Scientist: A phenylalanine on one helix of the BUD31 homolog sits in a hydrophobic patch bordered by charged residues. That is the site for our 74-residue minibinder.

The target sequence is MPKVKRSRKPPPDGWELIEPTLDELDQKMREAETEPHEGKRKVESLWPIFRIHHQKTRYIFDLFYKRKAISRELYDYCIREGYADKNLIAKWKKQGYENLCCLRCIQTRDTNFGTNCICRVPKTKLEVGRIIECTHCGCRGCSG

The binder starts as GDDEDEEDLADLARMRKFTRVHAEAFEEEREELKARGGGEESEAEIETVDALMKTFISIMANLFRRRLRRRRRR

Modelled complex:
Amino acid sequence: MPKVKRSRKPPPDGWELIEPTLDELDQKMREAETEPHEGKRKVESLWPIFRIHHQKTRYIFDLFYKRKAISRELYDYCIREGYADKNLIAKWKKQGYENLCCLRCIQTRDTNFGTNCICRVPKTKLEVGRIIECTHCGCRGCSG
Amino acid sequence: GDDEDEEDLADLARMRKFTRVHAEAFEEEREELKARGGGEESEAEIETVDALMKTFISIMANLFRRRLRRRRRR
């Protein structure tokens, strides 16, 4: 039961430039995990975990696809090591889903367009000043 | 010395408990959706809950592994 890629292969070039940001986000995730849960439902205690997971994934996505600031090798390393979520990135590459907060907020049936999470409603369709919050991860809107 | 080792073990145990408690909550939600009964909407919700649970477990497993690595650097 060997661990895949644990320490035999050095990280690709450029890792030292992004590691501090990823470590900071990991630390924030630890802080969220140990925060008191009084007065919260169990699902609300998970919102920061998923939110920070999305932040790490977005950081890597922007570096690779938008800024072209990291190599394919470093990008693949981040996926393999669990810093970024390839399933979420796959959705972000599709038109209309560029800012999707999580897969649970979409139920793409043939006729089910109006039953998605409120966070999928475009801001142009909301009353001015309306505050929305995703029931699954706490995001304030992810439709674009 | 050894007091730091006890704190480290307690920290890791808290992370494992957090992971277990919430994985069980995902499983409970999944079983409630199954018990509510059929329909394609219920099946899709079950698949989504499964995907979220797997993602959560993977996140926590990676955080746990990286926590161990950071402590060794001290």
């Amino acid at each position: 039961m060997p661990k895949v890629k644990r320490s035999r292969k050095p990280p690709p070039d450029g890792w030292e430039l992004i590691e501090p940001t990823l470590d900071e986000l990991d630390q924030k995730m630890r802080e969220a995990e140990t925060e008191p849960h009084e007065g919260k439902r169990k699902v609300e205690s998970l919102w920061p975990i998923f939110r920070i997971h999305h932040q790490k994934t977005r950081y890597i996505f922007d570096l690779f696809y938008k800024r072209k600031a990291i190599s394919r090798e470093l990008y693949d390393y981040c996926i393999r090591e669990g810093y970024a979520d390839k399933n979420l990135i796959a959705k972000w590459k599709k038109q209309g889903y560029e800012n999707l907060c999580c897969l649970r907020c979409i139920q793409t049936r043939d006729t089910n367009f109006g039953t998605n999470c409120i966070c999928r409603v475009p801001k142009t369709k909301l009353e001015v000043g309306r505050i929305i919050e995703c029931t699954h991860c706490g995001c304030r809107g992810c439709s674009g | 010395g050894d007091d730091e080792d006890e704190e480290d073990l307690a920290d890791l145990a808290r992370m494992r408990k957090f992971t277990r408690v919430h994985a069980e909550a995902f499983e409970e939600e999944r079983e409630e959706l199954k018990a509510r009964g059929g329909g394609e909407e219920s099946e899709a919700e079950i698949e989504t809950v499964d995907a979220l649970m797997k993602t959560f477990i993977s996140i926590m497993a990676n955080l746990f592994r990286r926590r161990l690595r950071r402590r060794r650097r001290r």

What holds them together?

Colleague: The target's Phe50, Leu46, Ile49 and Met29 meet hydrophobic residues from two binder helices, while its Asp26, Arg30 and Arg104 form salt bridges. All structures and outcomes here are computed, with each mutation's effect inferred from how a predicted interface scores.

Scientist: Take serine in place of the binder's Thr48 and methionine in place of Leu52. Both original residues contact the target's Arg104, and Leu52 also meets Phe50.

Colleague: That variant ranks better and becomes the baseline. Ser48 only grazes the target, while Met52 keeps both partners and adds His136. Methionine's reach may help, though neither mutation is tested alone.

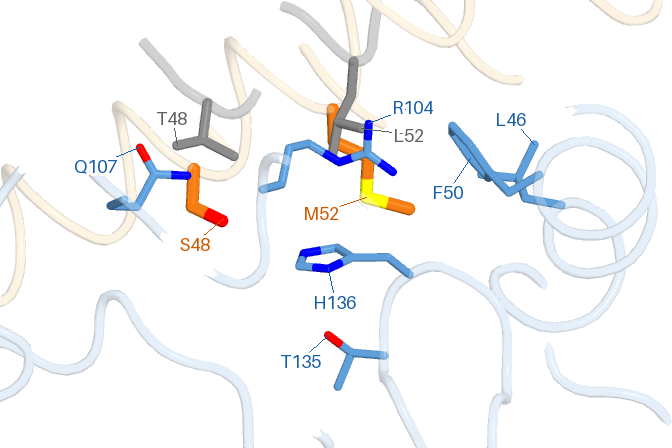
Serine at 48 and methionine at 52 near the target's Phe50, Arg104 and His136, with old side chains gray, new ones orange and target residues blue. Only one of the repeated predictions is pictured each time, with dashes for its possible hydrogen bonds; the text counts only contacts that most of the models share.

Scientist: What about arginine in place of Glu47, which has no stable partner, and aspartate in place of Asn62, which brushes the target's Gly82?

Colleague: It scores far below the baseline. Arg47 hydrogen-bonds to the target's Arg109 backbone and Asp62 rests on Gly82, but the binder's Phe18, Ile59 and Leu63 each lose a contact. That lost packing may outweigh the gains.

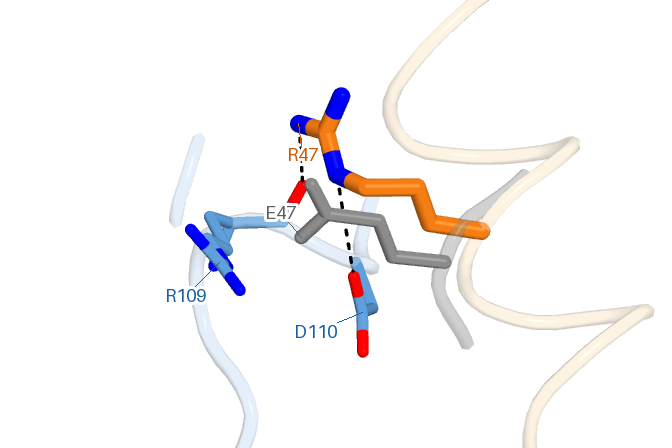
Arginine at 47 with the target's Arg109 and Asp110.

Scientist: Suppose arginine in place of Glu47 comes with histidine in place of Met15 and lysine in place of Arg70. Met15 grazes the target's Glu33, and Arg70 pairs with Asp23 near Arg30.

Colleague: This one is superior by the score, so all three carry forward. His15 hydrogen-bonds to Glu33, and Lys70 keeps the salt bridge without the like-charge approach to Arg30. Either could help, while Arg47 has no consistent partner.

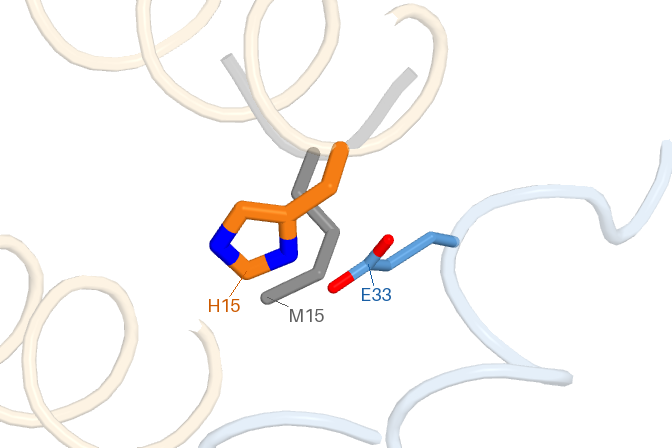
Histidine at 15 with the target's Glu33.

Scientist: Now leucine in place of Phe18 and tyrosine in place of Phe56? Phe18 lies against the target's Glu33 and Ile49, and Phe56 against Leu46, Ile49 and Phe50.

Colleague: They are predicted to be neutral, so the baseline stays. The binder shifts, and Leu18 meets Glu33 and Thr34. Tyr56 keeps its packing and hydrogen-bonds to Glu33 as His15 lets go, perhaps an even trade.

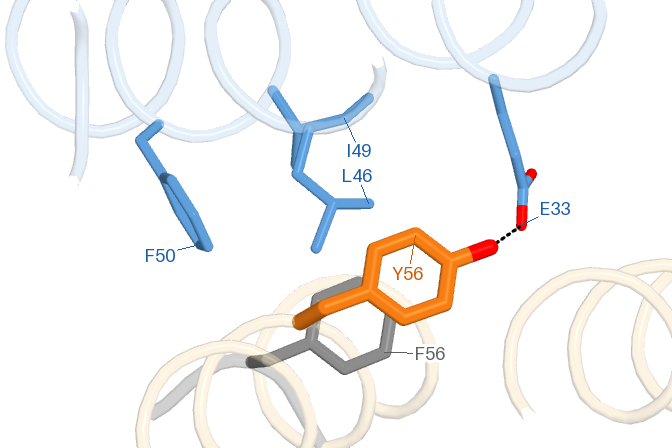
Tyrosine at 56 among the target's Glu33, Leu46, Ile49 and Phe50.

Scientist: Consider aspartate in place of Asn62 with isoleucine in place of Leu63. Asn62 skims the target's Glu81 and Gly82, and Leu63 contacts Asp26, Met29 and Arg30.

Colleague: The pair ranks worse. Asp62 finds no lasting partner, and Ile63 keeps only Met29. The binder also moves and loses several contacts with the target's Arg104, which may account for the drop.

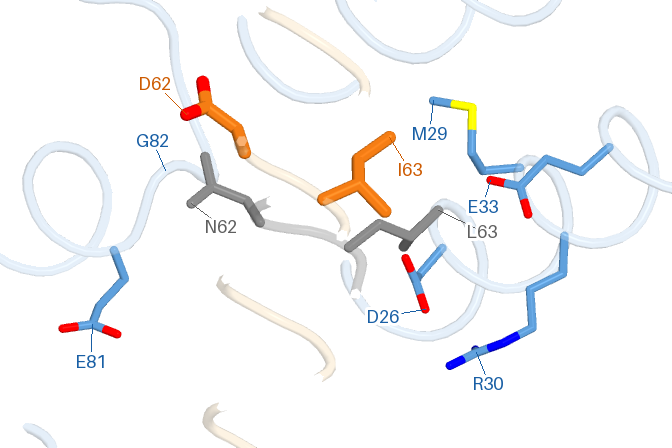
Aspartate at 62 and isoleucine at 63 near the target's Asp26, Met29 and Gly82.

Scientist: And tyrosine in place of both Ser48 and Arg69? Ser48 hydrogen-bonds to the target's Arg104, while Arg69 touches Arg6 and pairs with Glu81.

Colleague: The score is about level. Tyr48 leans on Arg104 and Gln107, and Tyr69 loses contact. The binder's Arg65 takes over the Glu81 salt bridge, probably cushioning the loss.

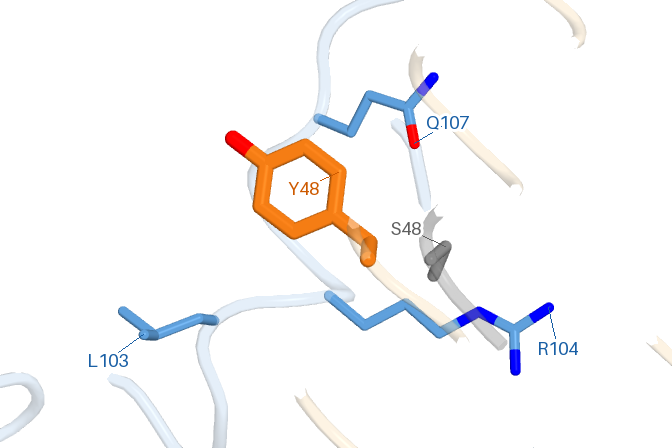
Tyrosine at 48 with the target's Leu103, Arg104 and Gln107.

Scientist: Try threonine in place of Asp11, tyrosine in place of Glu29 and threonine in place of Ile59. Asp11 grazes the target's Arg30, Glu29 pairs with Arg104, and Ile59 contacts Met29, Ile49, Phe50 and His53.

Colleague: That is expected to be a far weaker binder. The prediction cannot place it reliably, so there are no new contacts to read. A small polar residue at 59 plausibly suits the hydrophobic center poorly, but the other mutations may contribute.

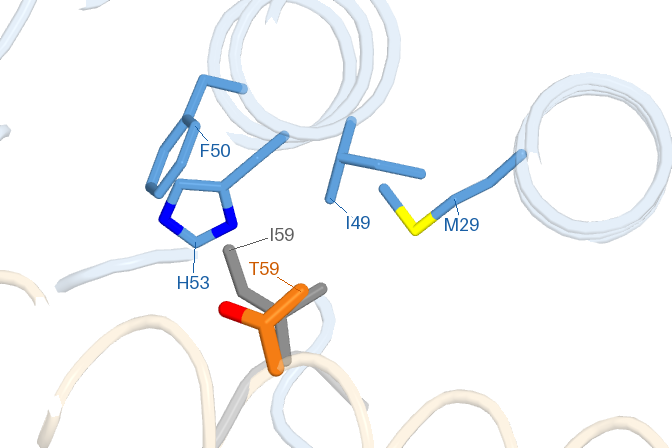
Threonine at 59, overlaid on the baseline's pose, near the target's Met29, Ile49, Phe50 and His53.

Scientist: What of tyrosine in place of Asp11, arginine in place of Phe26 and isoleucine in place of Met60? Besides Asp11 near Arg30, Phe26 rests on the target's Leu46 and Met60 on Ile49.

Colleague: It is far inferior by the score. In a shifted pose, Tyr11 meets Arg30 and Ile60 adds Glu33, but Arg26 hardly reaches Leu46. Trading a ring for a charge beside that leucine is a possible cause.

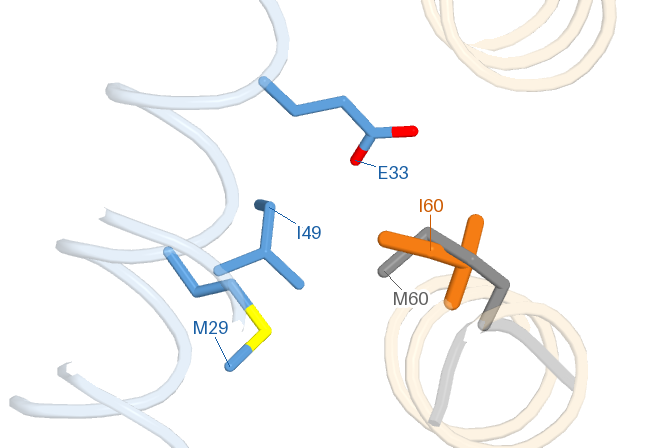
Isoleucine at 60 with the target's Met29, Glu33 and Ile49.

Scientist: Take leucine in place of Met52, which touches the target's Phe50, Arg104 and His136, and glutamate in place of Arg69, the partner of Arg6 and Glu81.

Colleague: The ranking hardly moves. Leu52 keeps only Phe50, Glu69 disengages, and the binder's Arg65 again covers Glu81. So methionine's extra contacts don't look essential.

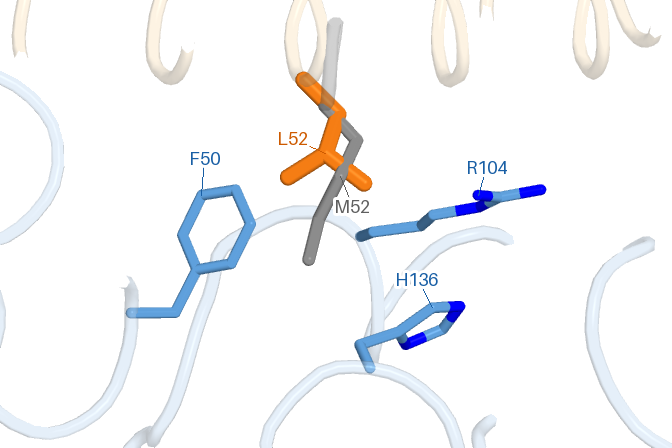
Leucine at 52 near the target's Phe50, Arg104 and His136.

Scientist: How about leucine in place of Phe18, on the target's Glu33 and Ile49, with methionine in place of Ser48, the hydrogen-bond partner of Arg104?

Colleague: Together they are predicted to be strongly deleterious. Leu18 keeps only Glu33, while Met48 spreads over Leu103, Arg104 and Gln107. The binder shifts, His15 leaves Glu33 and Ile59 leaves Ile49. Bulk alone is a poor explanation, since tyrosine at 48 is tolerated.

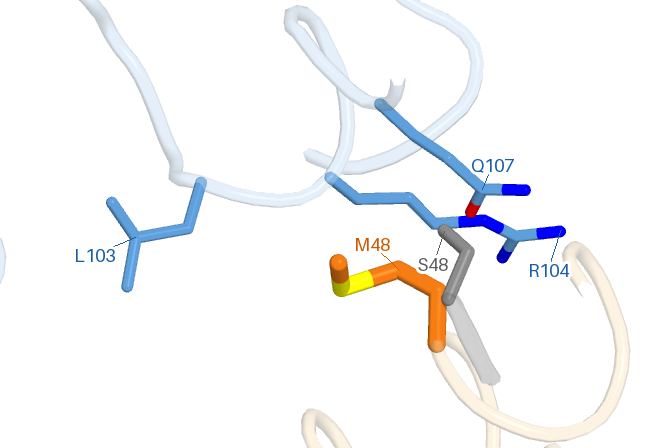
Methionine at 48 with the target's Leu103, Arg104 and Gln107.

Scientist: Then serine in place of His15, tyrosine in place of Phe18 and histidine in place of Phe26? His15 hydrogen-bonds to the target's Glu33, Phe18 touches Glu33 and Ile49, and Phe26 touches Leu46.

Colleague: This variant scores below the baseline. Ser15 preserves the hydrogen bond, but the pose changes, Tyr18 loses Ile49 and His26 leaves Leu46. That again suggests position 26 prefers a nonpolar side chain, without isolating it.

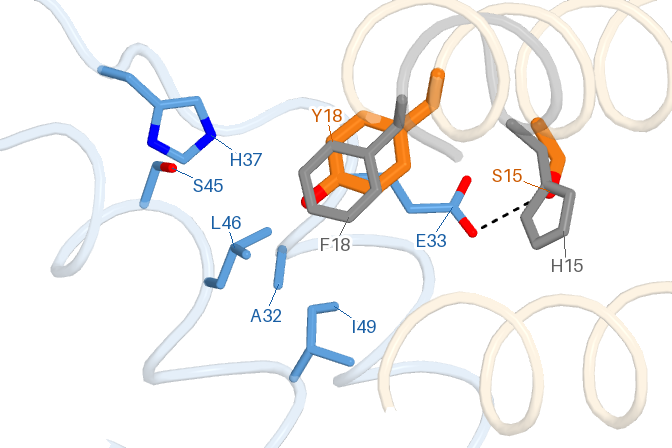
Serine at 15 and tyrosine at 18 near the target's Glu33, Leu46 and Ile49.

Scientist: Consider glycine in place of His22, which lies against the target's Lys42 and Leu46, and glutamate in place of Leu68, which has no steady partner.

Colleague: The result is expected to be a stronger binder, and it becomes the baseline. Gly22 scarcely meets Leu46, and Glu68 stays clear of the target. These contacts don't explain the gain, though removing bulk might let the helix settle closer.

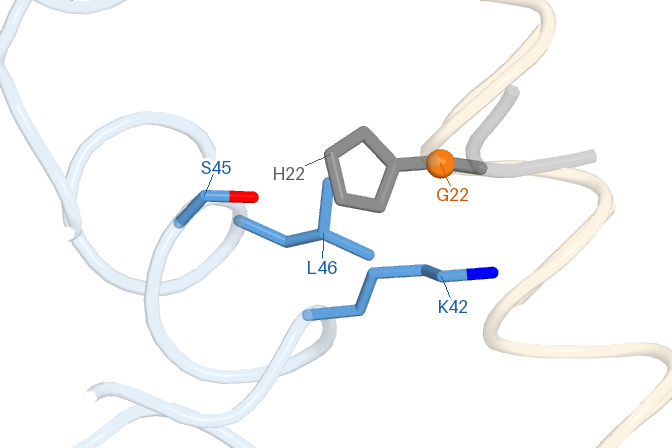
Glycine at 22 near the target's Lys42, Ser45 and Leu46.

Scientist: What about glutamine in place of Glu28 and threonine in place of Phe56? Glu28 pairs with the target's Lys42, and Phe56 covers Leu46, Ile49 and Phe50.

Colleague: It ranks far worse. Gln28 loses the salt bridge, Thr56 loses Ile49, and the binder's His15 and Phe26 lose Glu33 and Phe50, respectively. Threonine is probably too small for the ring's space, though the lost charge may matter too.

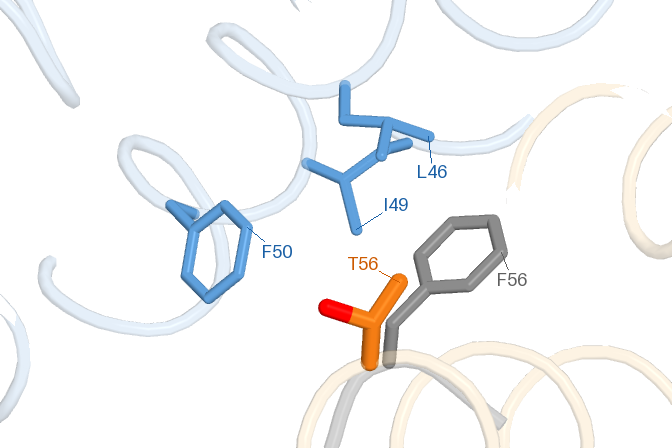
Threonine at 56 with the target's Leu46, Ile49 and Phe50.

Scientist: And isoleucine in place of Phe56, on that same patch, with leucine in place of Ile59, which contacts the target's Met29, Ile49, Phe50 and His53?

Colleague: That scores far below the baseline. Ile56 keeps all three partners, but Leu59 loses Met29 and Phe50, and His15 and Phe26 lose the same contacts as before. Shape seems to matter here as well as hydrophobicity.

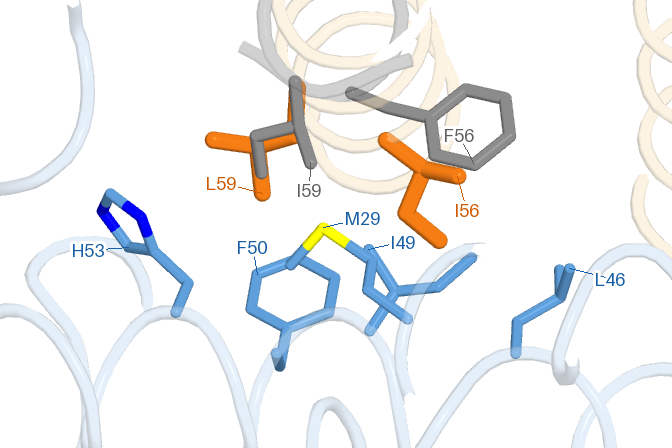
Isoleucine at 56 and leucine at 59 near the target's Met29, Ile49, Phe50 and His53.

Scientist: Suppose we have arginine in place of Phe18 and glutamine in place of Val49. Phe18 contacts the target's Glu33, Ser45, Leu46 and Ile49, while Val49 brushes Arg104.

Colleague: The change is predicted to be neutral. Arg18 hydrogen-bonds to the target's backbone at Met29, Arg30 and Ala32, which may offset the lost packing. Gln49 makes only glancing contacts.

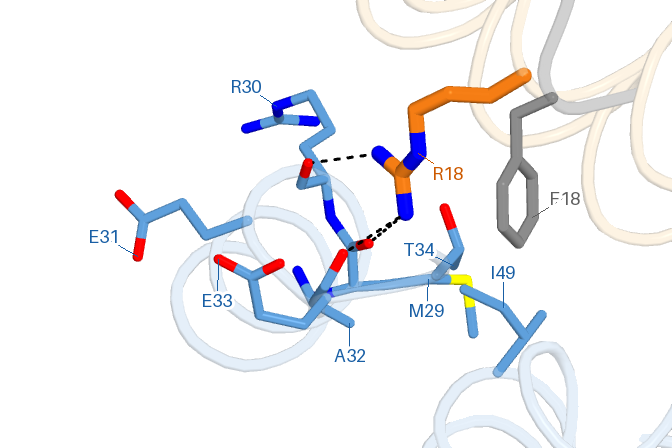
Arginine at 18 with the target's Met29, Arg30 and Ala32.

Scientist: Try glutamate in place of Val21, glutamine in place of Arg67 and tyrosine in place of Lys70. Val21 touches the target's Lys42, Arg67 lies against Arg30 and pairs with Glu33, and Lys70 pairs with Asp23.

Colleague: It ranks about the same. Glu21 and Tyr70 lose contact, while Gln67 stays on Arg30. The two lost salt bridges may be worth little, or be balanced by relief of the repulsion from Arg30.

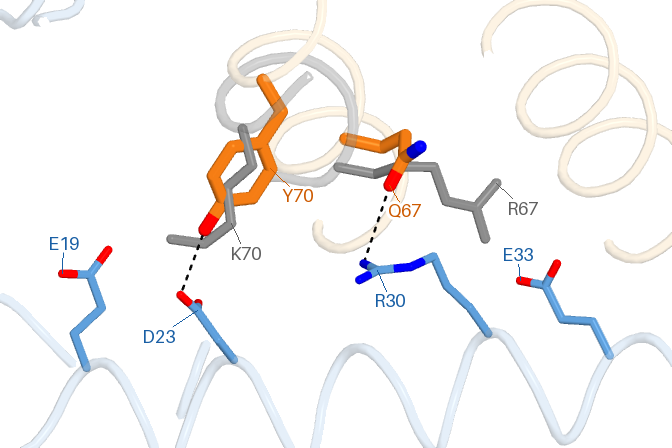
Glutamine at 67 and tyrosine at 70 near the target's Asp23, Arg30 and Glu33.

Scientist: Now aspartate in place of Asn62, isoleucine in place of Leu63 and isoleucine in place of Arg66? Asn62 skims the target's Glu81 and Gly82, and Leu63 contacts Asp26, Met29 and Arg30. Arg66 pairs with Asp26, hydrogen-bonds to Glu81's backbone and touches Tyr83, close to Lys56.

Colleague: The variant is superior by the score, and all three are kept. Asp62 rests on Gly82, Ile63 on Met29 and Ile66 on Tyr83, while the binder's Arg67 picks up Asp26. Removing a positive charge near Lys56 may help. The first two mutations rank worse without Ile66, but on an earlier baseline, so its role isn't isolated.

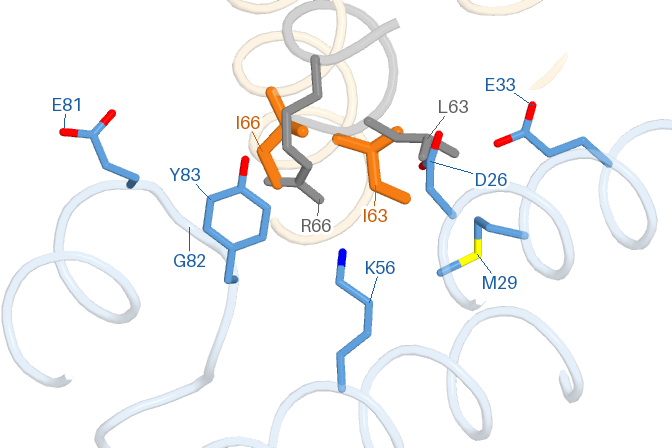
Isoleucines at 63 and 66 near the target's Asp26, Met29, Lys56 and Tyr83.

Scientist: And tyrosine in place of Thr55, on the target's Phe50, with histidine in place of Asp62, on Gly82?

Colleague: They score about even with the baseline, which stays. Tyr55 adds His53 and His62 keeps Gly82, so both positions appear to have room for a ring.

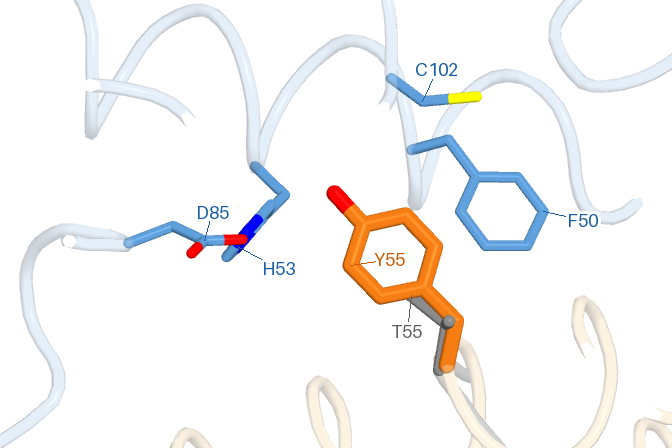
Tyrosine at 55 near the target's Phe50 and His53.

Scientist: Which design is best overall?

Colleague: The current baseline, which ranks far better than the start and has a confidently predicted interface. It carries His15, Gly22, Arg47, Ser48, Met52, Asp62, Ile63, Ile66, Glu68 and Lys70.

Its sequence is GDDEDEEDLADLARHRKFTRVGAEAFEEEREELKARGGGEESEAEIRSVDAMMKTFISIMADIFRIRERKRRRR

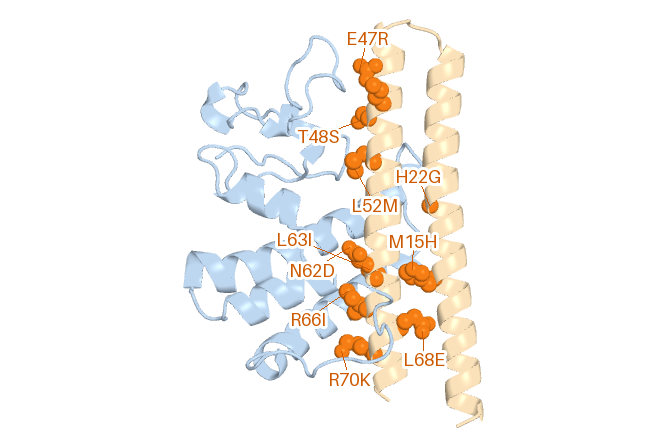
The final complex, with the target pale blue, the binder pale orange and side chains that differ from the start as orange spheres.

Scientist: So what does this target want from a binder?

Colleague: The predictions favor a closely fitted hydrophobic core over the target's Leu46, Ile49 and Phe50. On the binder, that means phenylalanine at 26, an aromatic ring at 56 and isoleucine at 59, supported by methionine or leucine at 52. The best design also has glycine at 22 and isoleucines at 63 and 66, against the target's Met29 and Tyr83.

The rim is more forgiving. The binder's position 18 can trade packing for backbone hydrogen bonds, and its salt bridges from 67, 69 and 70 appear replaceable. Because the mutations come in groups, each preference is an inference, but the predictions argue against polar residues at 26, losing the ring at 56, or reshaping 59.